# Mutating a nanobody against an Mrr domain protein

The target was a restriction endonuclease type IV Mrr domain-containing protein.

Target sequence: MTGYEFEHFLKTLFGKMGYRVEHTKLSGDQGADLIISKLGEKIVVQAKRQSAKINNKAIQQAVAAVKHYGADRGMVVTNSQFTRSAVELANSNNIELLNRSELQKLIGKYF

Starting nanobody, numbered sequentially along the chain: QVQLQESGGGLVQAGGSLRLSCAASGNINSRSTMGWYRQAPGKEREFVAAIIYKGNAEYADSVKGRFTISRDNAKNTVYLQMNSLKPEDTAVYYCASGFPLYWGQGTQVTVSS

Backbone model:
């Protein structure tokens, strides 16, 4: 699955969950690939398709993207895993994390 | 990492009321959407209500006007006020959080006629 296919898949998944989904103009560069919204809540989503674990840098980028896009919350979604330090940083910064197994649970529920 | 603890379920006569509570712990800064789902015997789990951090709420059509969801952000607690209960509302009610990624153990609500 390519990075393009991963983002398209996530757009479909979030749509099935009832979110309005938008692509960012400069995905990845601003620390967000998608903006999803529901009930007046805006969430910036960073999609990370890679084999290596996601580290603190991705979390820091998501935090910055929340401010940049004026969003209410941030999220990082990956087909891989997060390092322990990334999990700790996300928890302290109100960034939602979806790793491979959590993503698979959502797939099972909505597809 | 998020733990959800429901309470307030029980047996009530049709037309009665119950108030469910769900306290979230483990991620005290969570601004995730919180909500309720329910599952009746032999049926799939269905959406009941959800509330975002800002307080806006969504309801299933079957409960609109009878159920009210609210949240206390300082306590990381969500409530479901269920009025005008019907036998069809009988189910296990599950608290959900984290986009609804995390689930509580459920609390039984039984509405007798």
């Amino acid at each position: 699955m390519t990075g393009y296919e991963f983002e398209h898949f996530l757009k479909t998944l979030f749509g099935k969950m009832g979110y309005r989904v938008e692509h960012t103009k400069l995905s990845g560069d601003q620390g967000a690939d998608l903006i999803i919204s529901k009930l007046g809540e805006k969430i910036v989503v960073q999609a990370k398709r890679q084999s290596a674990k996601i580290n603190n840098k991705a979390i820091q980028q998501a935090v910055a993207a929340v401010k940049h896009y004026g969003a209410d919350r941030g999220m990082v979604v990956t087909n891989s895993q997060f390092t322990r330090s990334a999990v700790e940083l996300a928890n302290s910064n109100n960034i939602e994390l979806l790793n491979r197994s959590e993503l698979q649970k959502l797939i099972g529920k909505y597809f | 990492q998020v733990q959800l603890q429901e309470s307030g379920g029980g047996l009530v006569q049709a037309g009665g009321s119950l108030r469910l509570s769900c306290a979230a712990s483990g991620n005290i800064n969570s601004r995730s959407t919180m909500g309720w789902y329910r599952q009746a015997p032999g049926k799939e789990r269905e959406f009941v209500a959800a509330i975002i951090y800002k307080g806006n709420a969504e309801y299933a059509d079957s409960v609109k006007g009878r159920f009210t969801i609210s949240r206390d952000n300082a306590k990381n607690t969500v409530y479901l006020q269920m009025n005008s209960l019907k036998p069809e509302d009988t189910a296990v009610y599950y608290c959900a959080s984290g986009f609804p990624l995390y689930w509580g153990q459920g609390t039984q609500v039984t509405v007798s006629s």

All structures and effects on binding here are a prediction model's presumably sensible estimates, and none was measured.

## Design 1: R31S and G98K

With R31S in CDR1 and G98K in CDR3, predicted binding was much stronger. Gly98 had only grazed target Glu96, whereas Lys98 packed against it, formed a salt bridge with target Glu102 and hydrogen-bonded to the target backbone at Leu97. Ser31 gave up most of the arginine's contact with target Arg73 and Asn94. A positive charge between acidic residues plausibly helped, though neither mutation was tested alone. Both entered the parent sequence.

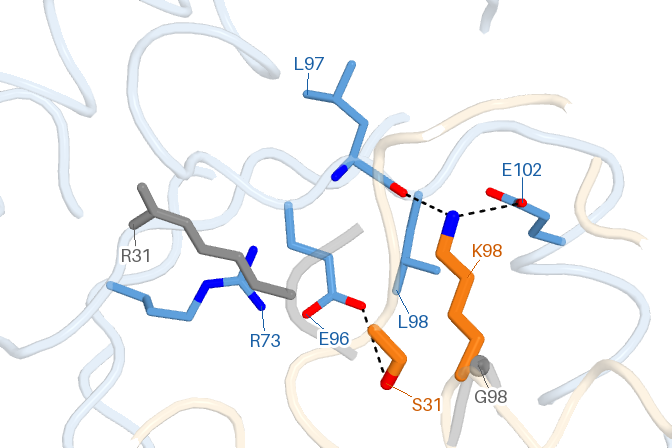
R31S and G98K near target Arg73, Glu96 and Glu102, with the old binder laid onto the new pose, old side chains gray, new ones orange and target residues blue. The close-ups each come from a single predicted structure, whose polar contacts are dashed; a bond that most other predictions lack is treated as absent in the text.

## Design 2: I52T

The CDR2 mutation I52T ranked higher than the parent sequence and was kept. Threonine lay against target Leu39 and Glu41, as isoleucine had, and binder Asn56 gained packing against that leucine. A smaller side chain may have let the loop settle closer.

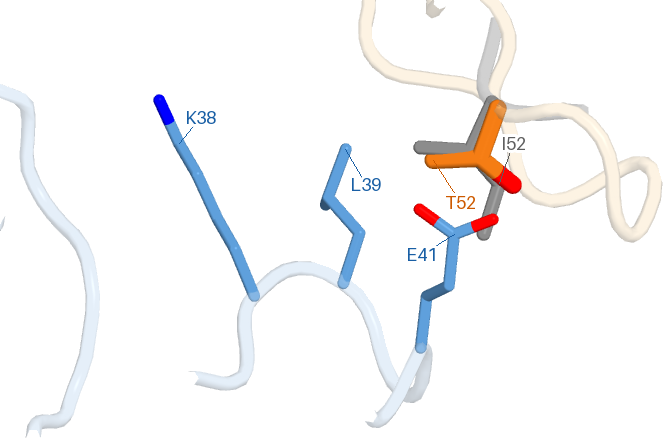
I52T beside target Lys38, Leu39 and Glu41.

## Design 3: N27H and F99Q

Pairing N27H in CDR1 with F99Q in CDR3 made predicted binding much weaker, so both were discarded. The variant could not be placed reliably. In the parent sequence, Asn27 had hydrogen-bonded to target Asn91, and Phe99 had filled a largely hydrophobic patch including target Met17, Tyr19, Met75, Leu98 and Leu106. Polar glutamine probably suited that patch poorly, although His27 may have contributed.

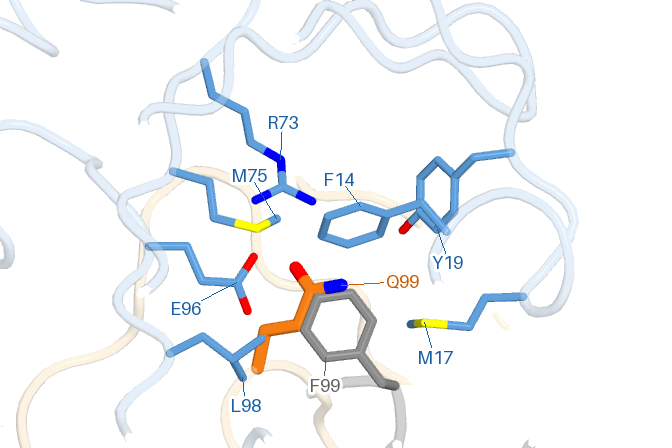
F99Q laid onto the earlier pose, among target Met17, Tyr19, Met75 and Leu98.

## Design 4: S31D and Y102R

This design, with S31D in CDR1 and Y102R in CDR3, ranked far lower and was dropped. Its pose was uncertain. Previously, Ser31 had rested against target Arg73 and Asn94, and Tyr102 had hydrogen-bonded to target Glu102. Aspartate may have been repelled by nearby target Glu96, or arginine may have fitted poorly despite its complementary charge.

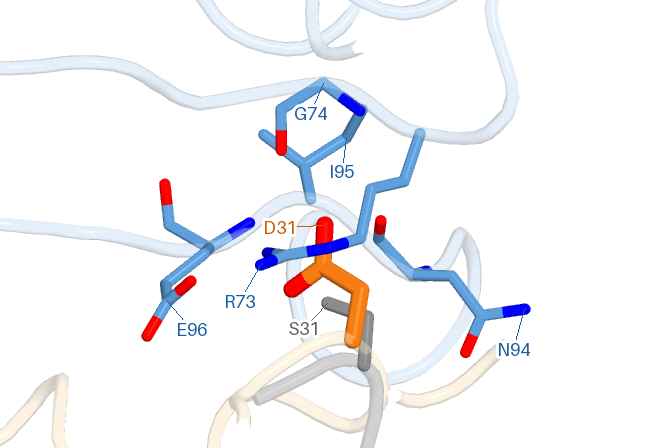
S31D laid onto the earlier pose, near target Arg73, Asn94 and Glu96.

## Design 5: N27I and E58Y

N27I in CDR1 and E58Y in CDR2 were expected to give a much weaker binder, and the parent sequence stood. Asn27 had hydrogen-bonded to target Asn91 and Glu58 had leaned on target Leu39, but neither replacement held a consistent contact. The nanobody shifted, and its Asn56 also lost packing with target Leu39. Either mutation could have unsettled the pose.

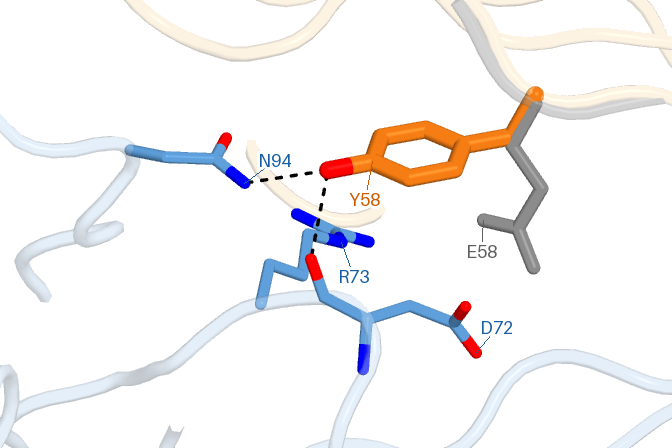
E58Y with target Asp72, Arg73 and Asn94, the old binder laid onto the new pose.

## Design 6: Y53W and P100T

Predicted binding was stronger with Y53W in CDR2 and P100T in CDR3, and both were carried forward. Pro100 had scarcely reached target Lys109, while Thr100 hydrogen-bonded to it through both side chain and backbone. Trp53, like the tyrosine, only brushed target Glu41 and Asn94. Threonine's hydroxyl offered the more visible explanation, but its effect was not isolated.

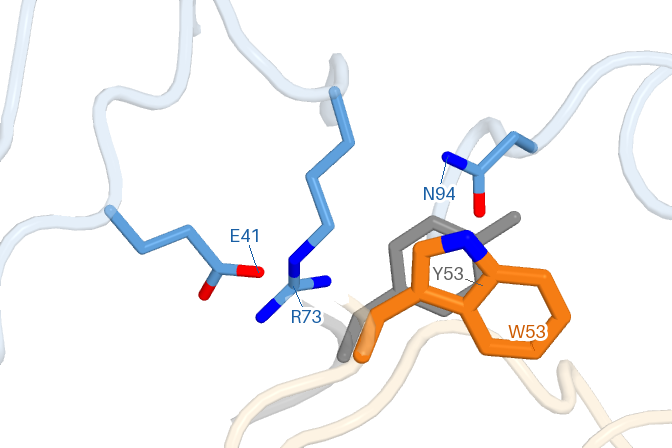
Y53W near target Glu41, Arg73 and Asn94.

## Design 7: L101W and Y102G

The adjacent CDR3 mutations L101W and Y102G ranked far lower and were not kept. No dependable pose emerged. Leu101 had nestled against Glu102, Lys105 and Leu106 on a target helix, with binder Tyr102 hydrogen-bonding to the same glutamate. Tryptophan may have been too bulky, while glycine removed the bonding side chain and could have loosened the loop.

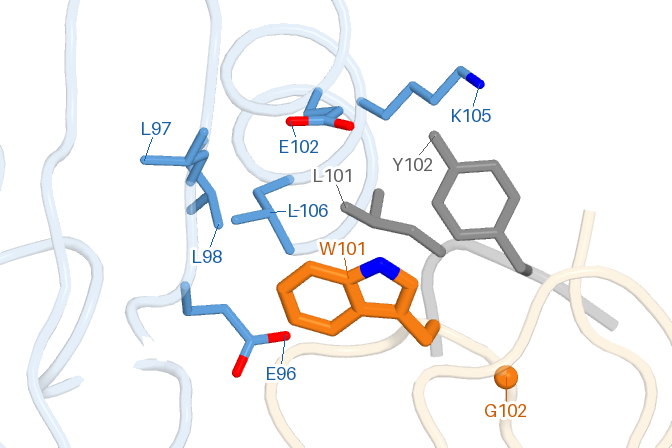
L101W and Y102G by target Glu102, Lys105 and Leu106.

## Design 8: F99Y and L101G

Combining F99Y and L101G in CDR3 gave much weaker predicted binding, leaving the parent sequence unchanged. The variant's placement was unreliable, so only the old contacts offered clues. Tyrosine would bring a hydroxyl into the hydrophobic patch around target Met17 and Met75, and glycine would remove leucine's packing against target Leu106. Either could have been costly.

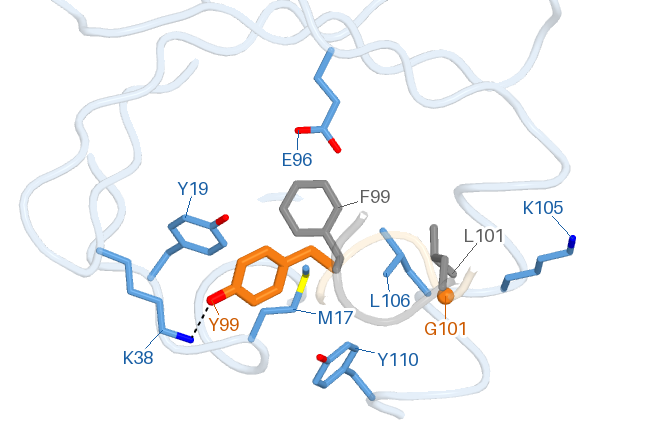
F99Y and L101G with target Met17, Tyr19, Lys105 and Leu106.

## Design 9: L101Y

On its own, L101Y in CDR3 was expected to make a much weaker binder, and it was rejected. Tyrosine still met target Glu102 and Lys105 and reached target Ser101, but lost leucine's contact with target Leu106. This suggested that a snug aliphatic fit against the helix mattered more than a larger side chain.

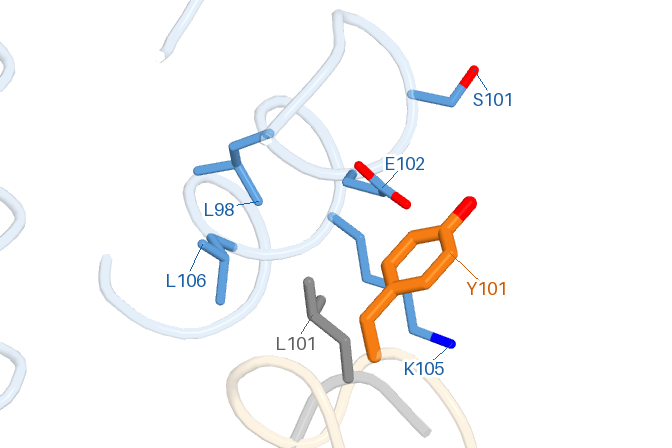
L101Y beside target Ser101, Glu102, Lys105 and Leu106.

## Design 10: T33S and T52V

T33S in CDR1 and T52V in CDR2 together ranked higher and joined the parent sequence. Val52 retained threonine's packing against target Leu39 and Glu41, while Ser33 lost faint contacts with target Glu41 and Arg73. CDR1 also adjusted: Asn29 packed against target Asn91, Ser30 took over Ser31's backbone hydrogen bond to target Arg73, and Ser31 bonded to target Glu96. The gain could have come from this rearrangement or from valine's better match to a leucine neighbor.

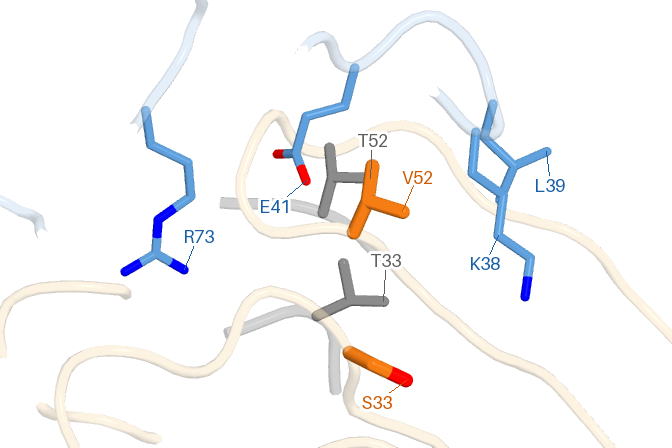
T52V and T33S near target Leu39, Glu41 and Arg73.

## Design 11: F99M and L101F

With F99M and L101F in CDR3, the design ranked far lower and was set aside. Met99 kept most of phenylalanine's partners, trading target Glu96 for Phe14. Phe101 missed target Leu106, as tyrosine had, and the CDR1 serines lost hydrogen bonds to target Arg73 and Glu96. The result was consistent with a poor fit for rings at binder position 101, though methionine may have shared the blame.

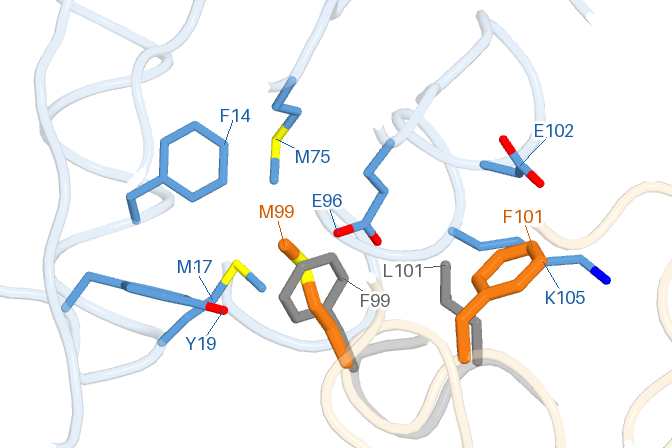
F99M and L101F among target Phe14, Met17, Tyr19, Met75 and Glu102.

## Design 12: K54Y and T100W

Introducing K54Y in CDR2 and T100W in CDR3 weakened predicted binding, so neither was retained. Tyr54 packed against target Asp72 and Arg73 and bonded to the aspartate's backbone, but gave up lysine's salt bridge to it and the hydrogen bonds to target Gly40 and Glu41. Trp100 lost threonine's bond to target Lys109. New hydrogen bonds from binder Asn29 apparently did not compensate.

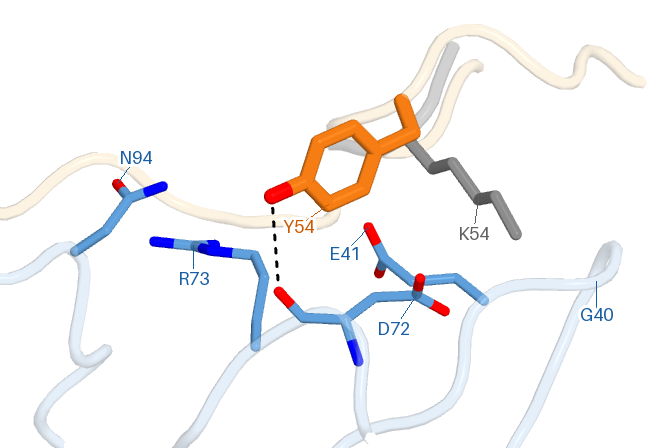
K54Y beside target Gly40, Glu41, Asp72 and Arg73.

## Design 13: V52I and T100V

The nanobody carrying V52I in CDR2 and T100V in CDR3 was expected to be a much weaker binder and went no further. Ile52 touched target Leu39 and Glu41 just as valine had. Val100, lacking a hydroxyl, bonded to target Lys109 through its backbone instead. Extra bulk at binder position 52 would agree with design 2, but these modest contact changes did not explain so large a drop.

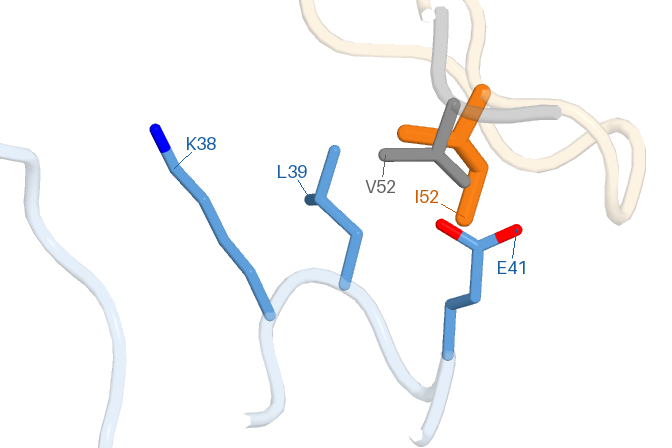
V52I next to target Lys38, Leu39 and Glu41.

## Design 14: S32H and N56M

S32H in CDR1 with N56M in CDR2 ranked lower, and the parent sequence was retained. Ser32 had hydrogen-bonded to target Arg73 and Glu96, whereas histidine engaged only the glutamate. Met56 lay against target Leu39 and Gly40 without asparagine's bond to the leucine's backbone. Binder Ser30, Ser31 and Trp53 also lost hydrogen bonds, perhaps because larger side chains disturbed a close polar network.

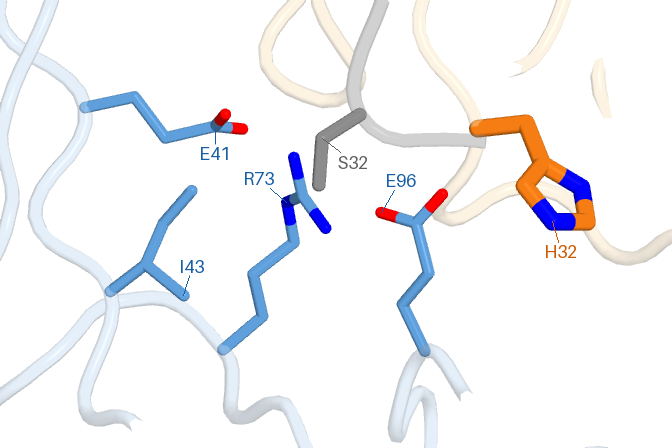
S32H among target Glu41, Ile43, Arg73 and Glu96.

## Design 15: S31R and K98E

After S31R in CDR1 and K98E in CDR3, predicted binding was far weaker, and both were discarded. Glu98 lost lysine's salt bridge to target Glu102 and its bond to the target backbone at Leu97. It paired with target Arg73, but sat close to the target's acidic Glu41 and Glu96. Arg31 exchanged serine's bond to target Glu96 for contacts with target Asp72, Arg73 and Asn94. Charge repulsion was a likely cause, although not an isolated one.

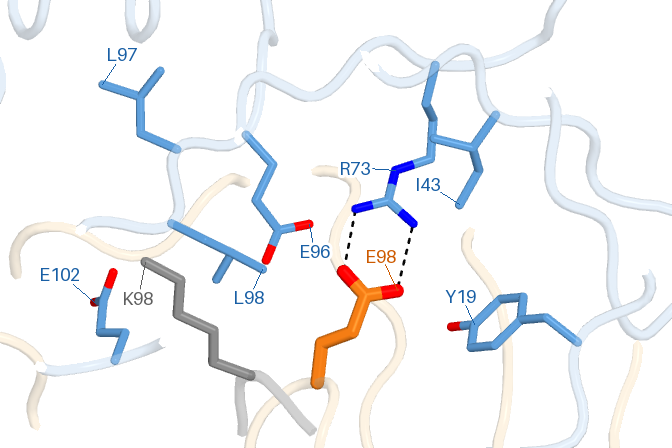
K98E with target Arg73, Glu96, Leu97 and Glu102.

## Design 16: Y102L

The single CDR3 mutation Y102L ranked lower and was not adopted. Tyrosine had packed against target Glu102 and hydrogen-bonded to it, while leucine found no lasting partner. Binder Trp53 also lost its bond to target Asn94. Tyrosine's reach and hydroxyl both seemed useful here.

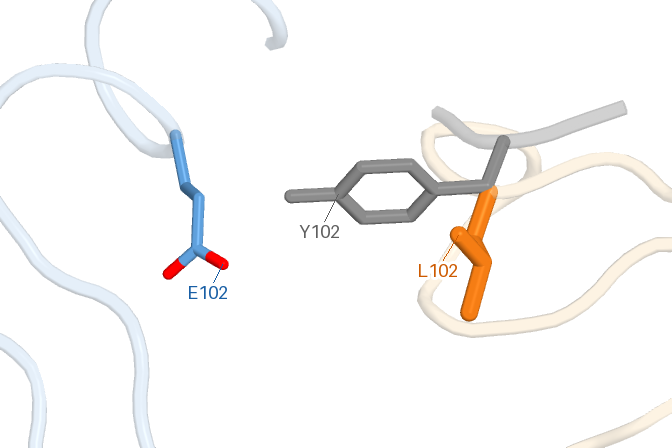
Y102L beside target Glu102.

## The resulting nanobody

Design 10 was the best overall and was expected to be a much stronger binder than the starting nanobody, with a confidently predicted interface. It carried R31S, T33S, I52V, Y53W, G98K and P100T.

Final sequence: QVQLQESGGGLVQAGGSLRLSCAASGNINSSSSMGWYRQAPGKEREFVAAIVWKGNAEYADSVKGRFTISRDNAKNTVYLQMNSLKPEDTAVYYCASKFTLYWGQGTQVTVSS

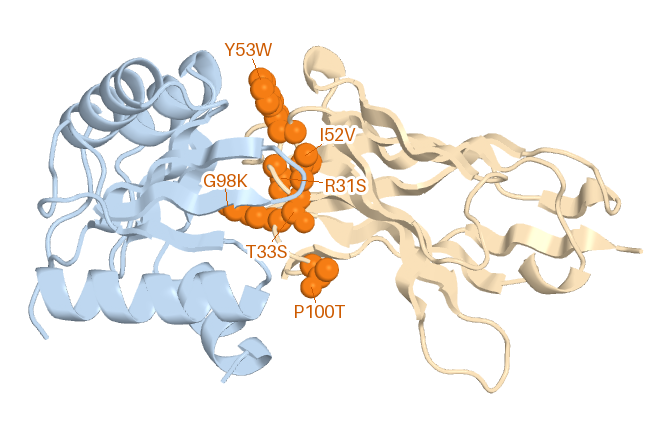
The whole final complex, with the target pale blue, the binder pale orange and side chains that differ from the start as orange spheres.

## What this target wants from a binder

The predictions favored a hydrophobic CDR3 core with polar contacts around it. Binder Phe99 covered target Met17, Tyr19 and Met75, and binder Leu101 fitted against target Leu106. Around them, the preferred binder residues were a positive Lys98 and a hydrogen-bonding Tyr102 facing target Glu102, and Thr100 with its hydroxyl facing target Lys109.

In CDR1, the predictions favored small polar residues, with serines at positions 30 to 32 bonding to target Arg73 and Glu96. In CDR2, they favored compact Val52 and polar Asn56 at target Leu39, Trp53 against target Arg73 and Asn94, and Lys54 paired with target Asp72.

Single mutations argued against tyrosine at binder position 101, leucine at 102 and isoleucine at 52. Paired mutations gave less certain grounds to avoid replacing binder Phe99 or Asn27, putting glycine or other rings at 101, placing acids at 31 or 98, enlarging Ser32, or removing the charge at 54 or the hydroxyl at 100.